Side-chain swaps in a minibinder against a DUF4258 protein

A histidine projects from a helix of the target, a DUF4258 domain-containing protein from Hyphomicrobiales, beside strands bearing arginines and hydrophobic side chains. A 92-residue minibinder is modelled against this surface. All structures and binding effects here come from computation and would need testing at the bench.

Target sequence: MTSIATFTYTFHAEVMLQEREIARAWVEQAILQPDAIEQDPKHADRLRAFRAVPERDGRVLRVVYVRSDTAYRVITLFLDRGRRR

Starting binder: SEELKERALDILADVVEAHDKGEKIDEDQAEELFRILVHLSAEDGEPYPELVWLYRLMKENLGYNDKDFEEVVENLSDEDKEFLKEFIKEMQ

Predicted starting complex, target first:
Amino acid sequence: MTSIATFTYTFHAEVMLQEREIARAWVEQAILQPDAIEQDPKHADRLRAFRAVPERDGRVLRVVYVRSDTAYRVITLFLDRGRRR
Amino acid sequence: SEELKERALDILADVVEAHDKGEKIDEDQAEELFRILVHLSAEDGEPYPELVWLYRLMKENLGYNDKDFEEVVENLSDEDKEFLKEFIKEMQ
């Protein structure tokens, strides 16, 4: 069953998007179509999604979020630094 | 390292959640995160935005001064400590 996904962001996550020039679409794609996903054993509802971002030379975007049904709350994110060509 | 990046992300999520909810931030967690972010930034030769954010948070909400930050990193490498000194100058 497919439902409309909704995304909300903490203020910190919004600042990080601006500071790192990360598109919301990349974050949301990492959540919906991750290369890898991990569950936090200390926080049953907290997940970590990993996805390479082609627009950033394949650097891995890591997203920490909480999922409730089709609602996703983005807590924070981290874009690995890599060498630019 | 990869392990440090994963640990930093875990701690950052906890600190961000506490801050977002208006809860008291655990200073030991903030200090551990600070040490990791200083080291990662020093490896890359420029500060992570997360380090800038945490530095301001610790100064403004937790009352840290620059001497406190030097004490937080006192057991890190000389390279990491030198990076912090330069970072603090740039944040002035």
């Amino acid at each position: 069953m497919t439902s409309i996904a909704t995304f909300t962001y903490t203020f910190h996550a919004e600042v990080m998007l601006q500071e790192r020039e990360i598109a919301r679409a990349w974050v949301e794609q990492a959540i919906l179509q991750p290369d890898a996903i991990e569950q936090d054993p200390k926080h049953a509802d907290r997940l970590r999604a990993f996805r390479a971002v082609p627009e950033r030379d394949g650097r891995v975007l890591r997203v920490v979020y909480v999922r409730s049904d089709t609602a996703y709350r983005v807590i924070t994110l981290f874009l690995d630094r890599g060498r630019r060509r | 390292s990869e392990e440090l990046k994963e640990r930093a992300l875990d701690i950052l999520a906890d600190v961000v959640e506490a801050h977002d909810k208006g809860e008291k931030i655990d200073e030991d967690q903030a200090e551990e995160l600070f040490r990791i972010l200083v080291h990662l930034s020093a490896e890359d030769g420029e500060p992570y935005p997360e380090l800038v954010w945490l530095y301001r948070l610790m100064k403004e909400n937790l009352g840290y001064n620059d001497k406190d930050f030097e004490e937080v990193v006192e057991n890190l490498s000389d390279e990491d400590k030198e990076f912090l000194k330069e970072f603090i100058k740039e944040m002035q």

Each mutant is made from, and compared with, the best design so far, called the reference. Swaps are always in the binder.

1. L12, in the binder's first helix, rests against target H12 and T76. What does L12->P do? Result: Predicted affinity falls sharply, and no reliable binding pose emerges. Proline lacks a backbone amide hydrogen and probably distorts the helix where it meets the target.

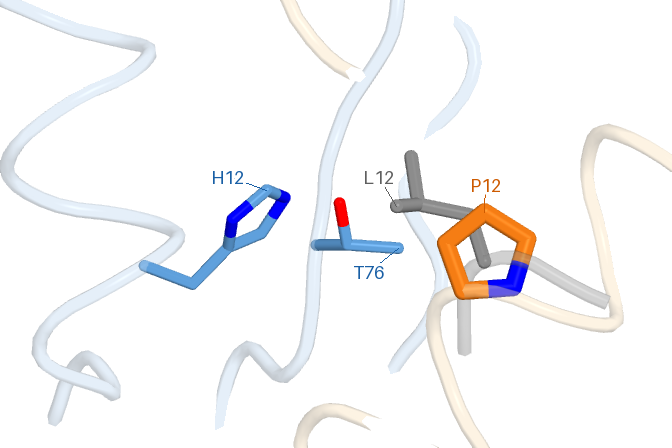
L12->P beside target H12 and T76, with the old side chain gray, the new one orange and target residues blue. Each close-up shows one of several predicted models, with close polar atoms joined by dashes; some don't hold up in repeat predictions, and the text doesn't count them.

2. V16, a turn along, touches target T10, H12 and I75. How does V16->A fare? Result: Predicted binding is improved, and this mutant becomes the reference. Alanine keeps only the H12 contact, while binder D20 now meets target T10 and F11 and hydrogen-bonds to the F11 backbone. The smaller side chain may let the helix settle closer.

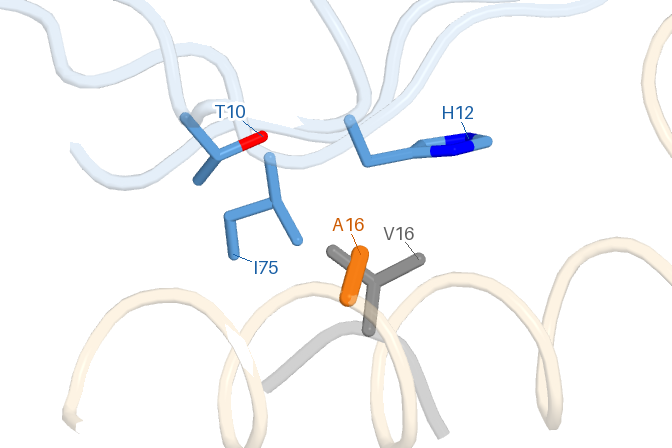
V16->A beside target T10, H12 and I75.

3. Besides those contacts with target T10 and F11, binder D20 forms a salt bridge with target R73. What follows from D20->S? Result: Predicted affinity falls. Serine only grazes T10, and is probably too short to replace the charged carboxylate at the F11 backbone.

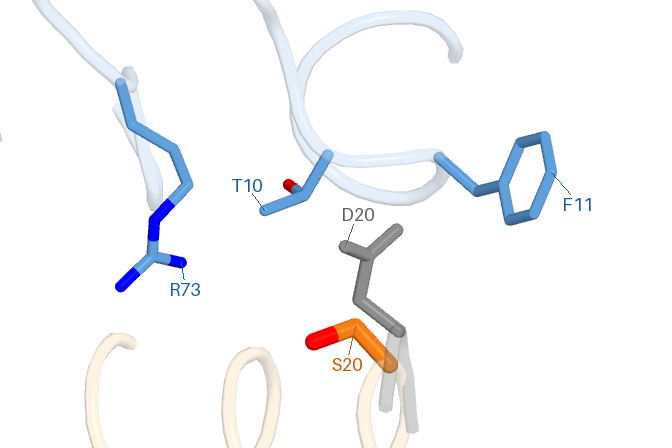
D20->S near target T10, F11 and R73.

4. E50, in the binder's third helix, lies against target M16 and F78 and pairs with R20. What is the effect of E50->L? Result: Predicted binding is reduced. Leucine retains the hydrophobic contacts but cannot form the salt bridge, suggesting that charge matters here.

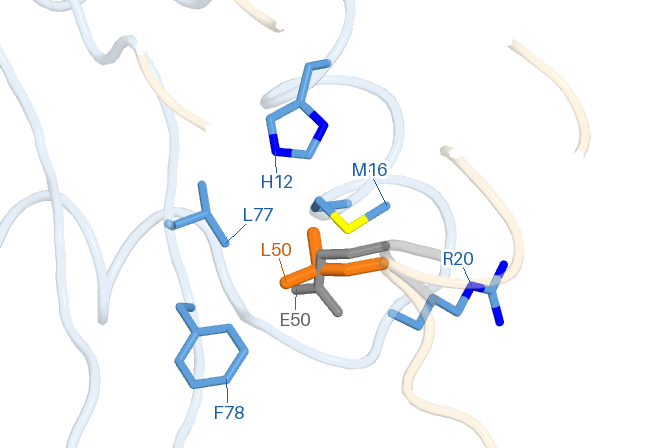
E50->L among target M16, R20 and F78.

5. Binder D20 engages target T10, F11 and R73. What happens with D20->V? Result: Predicted affinity falls steeply. Valine merely brushes T10. Like serine, it loses the backbone hydrogen bond and the salt bridge, and its branched, nonpolar shape may suit this polar spot even less.

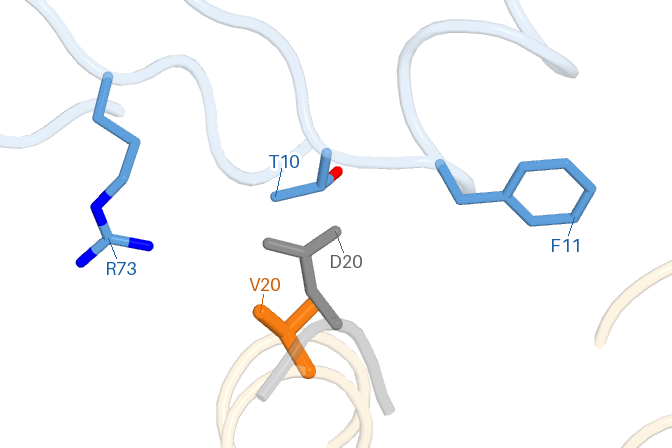
D20->V near target T10, F11 and R73.

6. Binder E50 spans target M16, R20 and F78. How does the shorter acid in E50->D compare? Result: Predicted binding is reduced. Aspartate holds R20 and F78 but loses M16, and binder D20 parts from target R73. Taken with the leucine mutant, this suggests that the position needs both reach and charge.

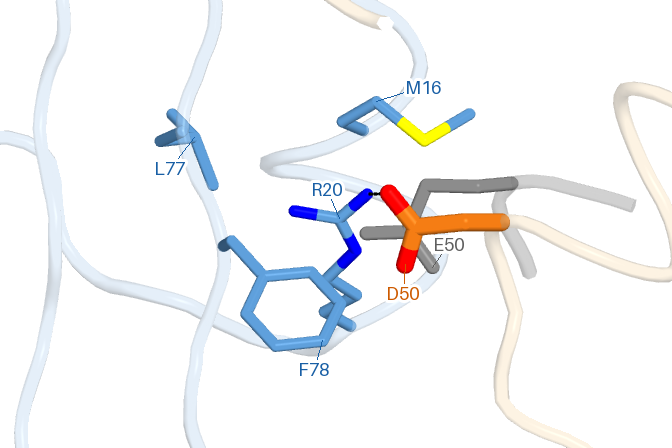
E50->D among target M16, R20, L77 and F78.

7. D14, in the binder's first helix, hydrogen-bonds to target H43 and forms a salt bridge with R46. What does D14->T bring? Result: Predicted affinity falls. Threonine loses H43 and offers R46 only a hydrogen bond, probably a weaker substitute for the charge pair.

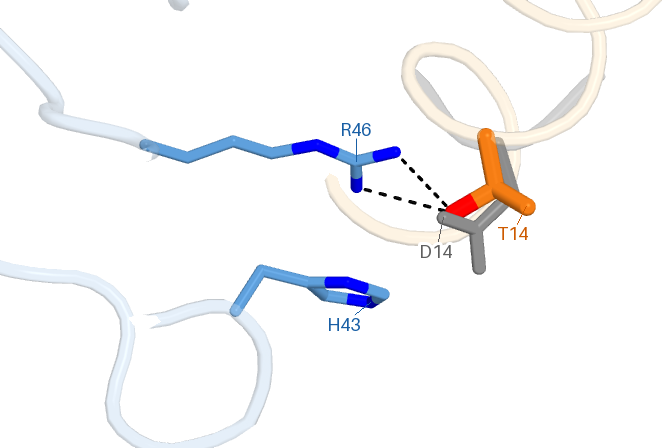
D14->T beside target H43 and R46.

8. Binder A16 touches target H12. What comes of A16->Y? Result: Predicted binding is greatly reduced. The binder cannot be placed with confidence, likely because the aromatic ring needs more room than this part of the interface offers.

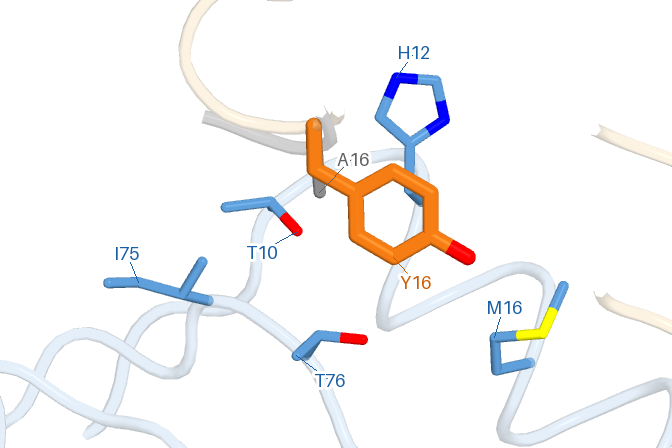
A16->Y amid target T10, H12, M16, I75 and T76.

9. E17, in the binder's first helix, pairs with target R46 and R73 and leans on I75. How does E17->R fare? Result: There is a large fall in predicted affinity, with no dependable pose. Placing a positive charge between these arginines probably turns attraction into repulsion.

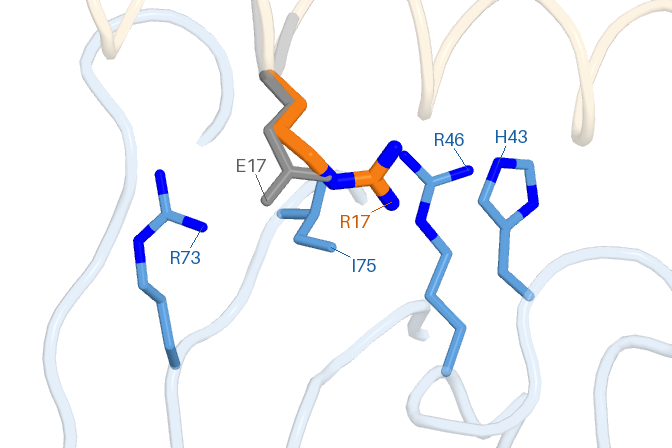
E17->R laid onto the earlier design's pose, with target H43, R46, R73 and I75.

10. Binder A16 sits against target H12. What about a long, flexible side chain, A16->K? Result: Predicted affinity falls sharply, and the binding arrangement becomes uncertain. Crowding is a likely cause, as with tyrosine, and partly burying a charge could add to the cost.

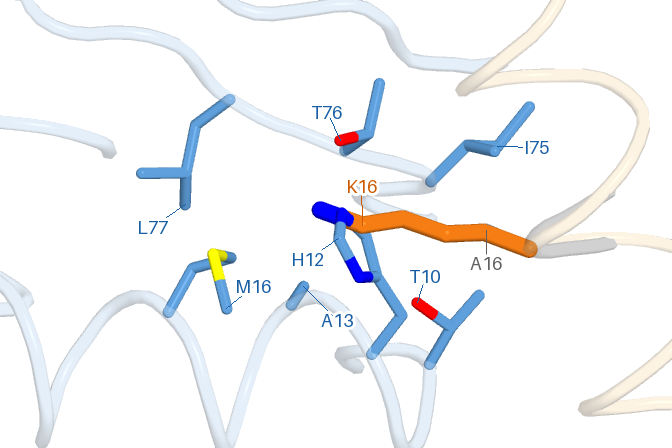
A16->K laid onto the earlier design's pose, with target residues including T10, H12, I75 and T76.

11. A13, in the binder's first helix, contacts V64 on a target strand. What does A13->L do? Result: Predicted binding is much reduced. No convincing complex forms in the model, perhaps because the helix lies too close to the strands to admit leucine.

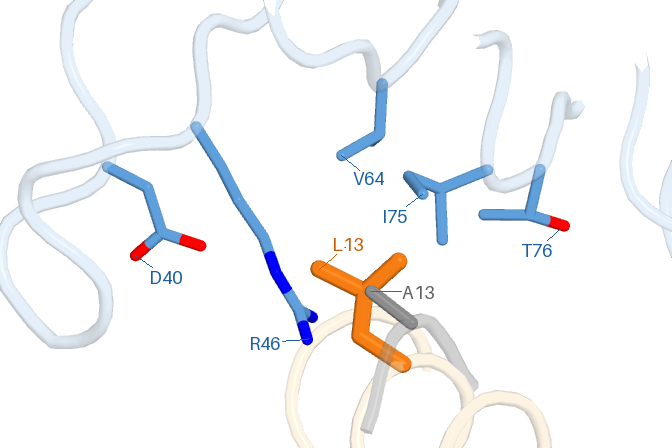
A13->L among target D40, R46, V64, I75 and T76.

12. D44, in the binder's second helix, lies against target R81 and forms a salt bridge with it. What follows from D44->A? Result: Predicted affinity rises substantially, making this the reference. Alanine has no lasting target contact. Elsewhere, binder E6 gains a salt bridge with target R62, binder L9 trades target V64 for F78, and binder H19 meets target F11. Binder K5 also escapes the like charge of target R62. Releasing R81 may allow the first helix to seat better.

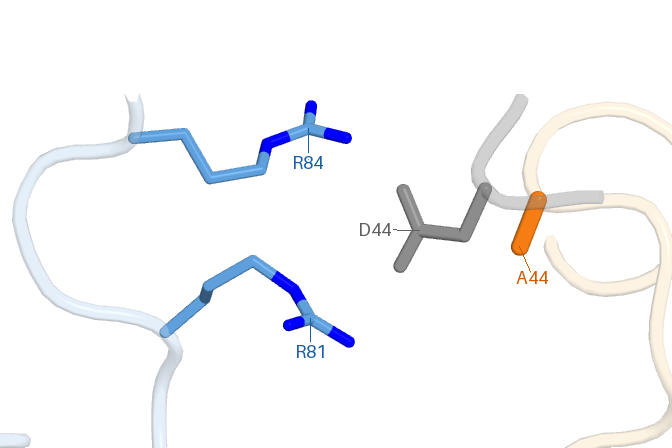
D44->A near target R81 and R84.

13. I36, also in the binder's second helix, makes no consistent contact with the target. What is the effect of I36->L? Result: Predicted binding is improved, and the swap is carried into the reference. Leucine likewise stays off the target, while the links from binder D20 to target R73 and from binder W53 to target M16 disappear. The contacts do not explain the gain, though leucine's greater preference for helices might contribute.

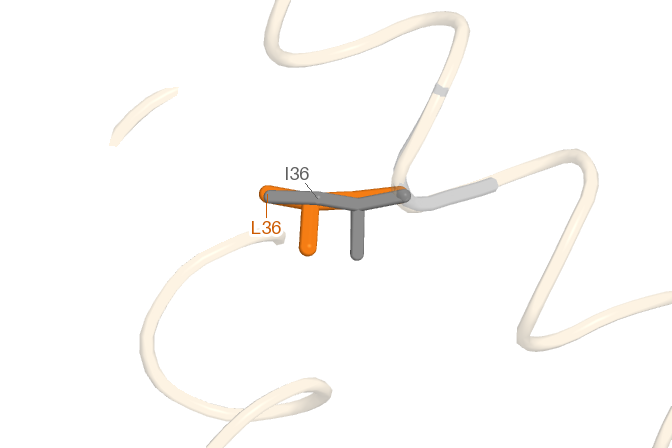
I36->L, with no target residue close enough to draw.

14. Y48, in a binder loop, rests on target F78. How does Y48->L compare? Result: Predicted binding is essentially unchanged, so the reference keeps tyrosine. Leucine leaves F78 and only skims target R20. The aromatic contact appears dispensable, possibly because other binder residues also cover F78.

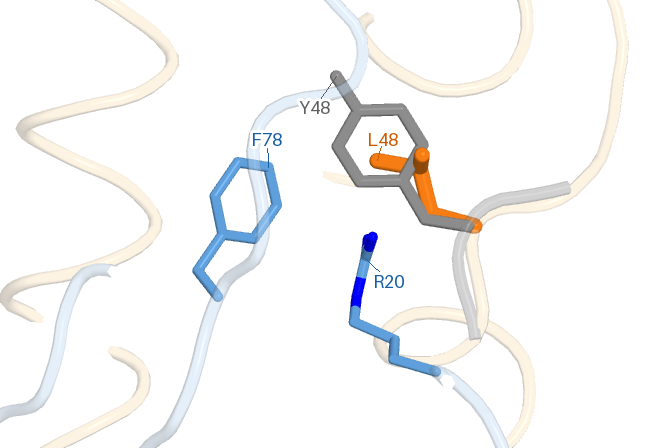
Y48->L near target R20 and F78.

15. L9, in the binder's first helix, lies against target R62 and F78. What happens with its isomer, in L9->I? Result: Predicted affinity falls. Isoleucine keeps the same partners, but binder D10 loses its salt bridge with target R62, and binder L12 loses target T76. Branching next to the backbone may nudge these neighbours out of place.

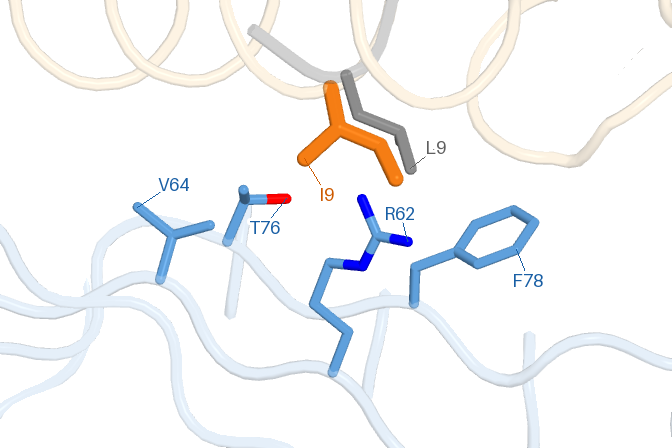
L9->I among target R62, V64, T76 and F78.

16. Binder E17 bridges target R46 and R73 while touching I75. What does E17->L do? Result: Predicted binding is reduced. Leucine preserves the I75 contact but gives up the salt bridges, and binder D20 picks up R73. With a neutral residue costing less than arginine did, negative charge seems to be what this position supplies.

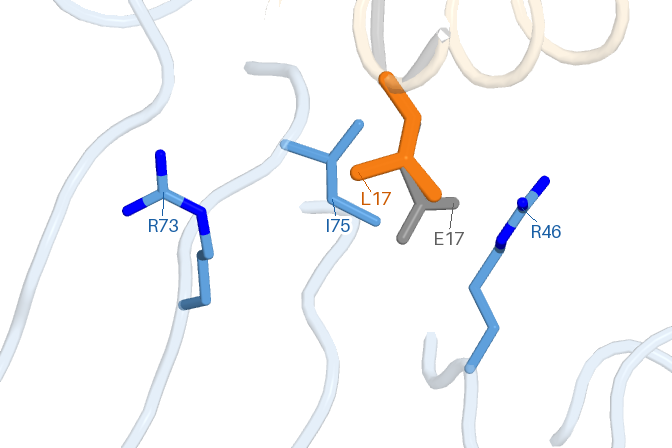
E17->L beside target R46, R73 and I75.

The best design overall is mutant 13, carrying V16->A/I36->L/D44->A, and its predicted binding is greatly improved over the start.

Final binder: SEELKERALDILADVAEAHDKGEKIDEDQAEELFRLLVHLSAEAGEPYPELVWLYRLMKENLGYNDKDFEEVVENLSDEDKEFLKEFIKEMQ

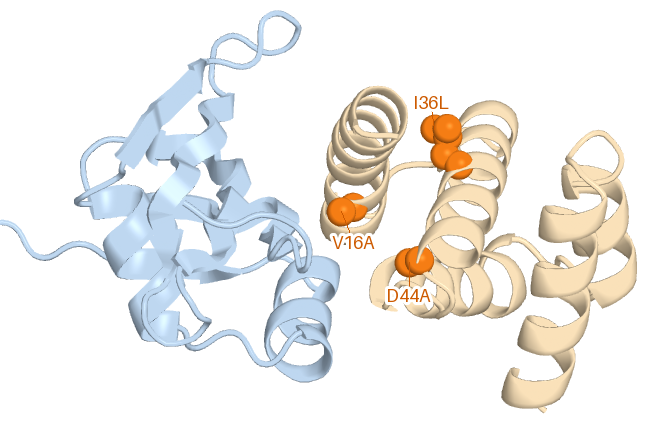
The whole final complex, with the target pale blue, the binder pale orange and side chains that differ from the start as orange spheres.

Against this target, the predictions favor a first helix that presents acids to the arginine-rich strands: binder E6 and D10 toward target R62, D10 also toward target R48, D14 toward target R46 and nearby H43, and E17 between target R46 and R73. They also favor aspartate at binder position 20, to accept a hydrogen bond from the target's F11 backbone, and glutamate at 50, long enough to touch target M16 while pairing with R20.

Among the binder's nonpolar positions, leucine is preferred at 9 and 12, facing target F78 and H12 respectively, and small alanine at 13 and 16. Away from the main contacts, alanine at 44 and leucine at 36 are favored, while 48 accepts tyrosine or leucine. The predictions argue against proline within the first helix, bulk at 13 or 16, isoleucine at 9, positive charge at 17, and removing the acids at 14, 17, 20 or 50. Not every salt bridge is worth keeping, however: the design without the one to target R81 has much higher predicted affinity.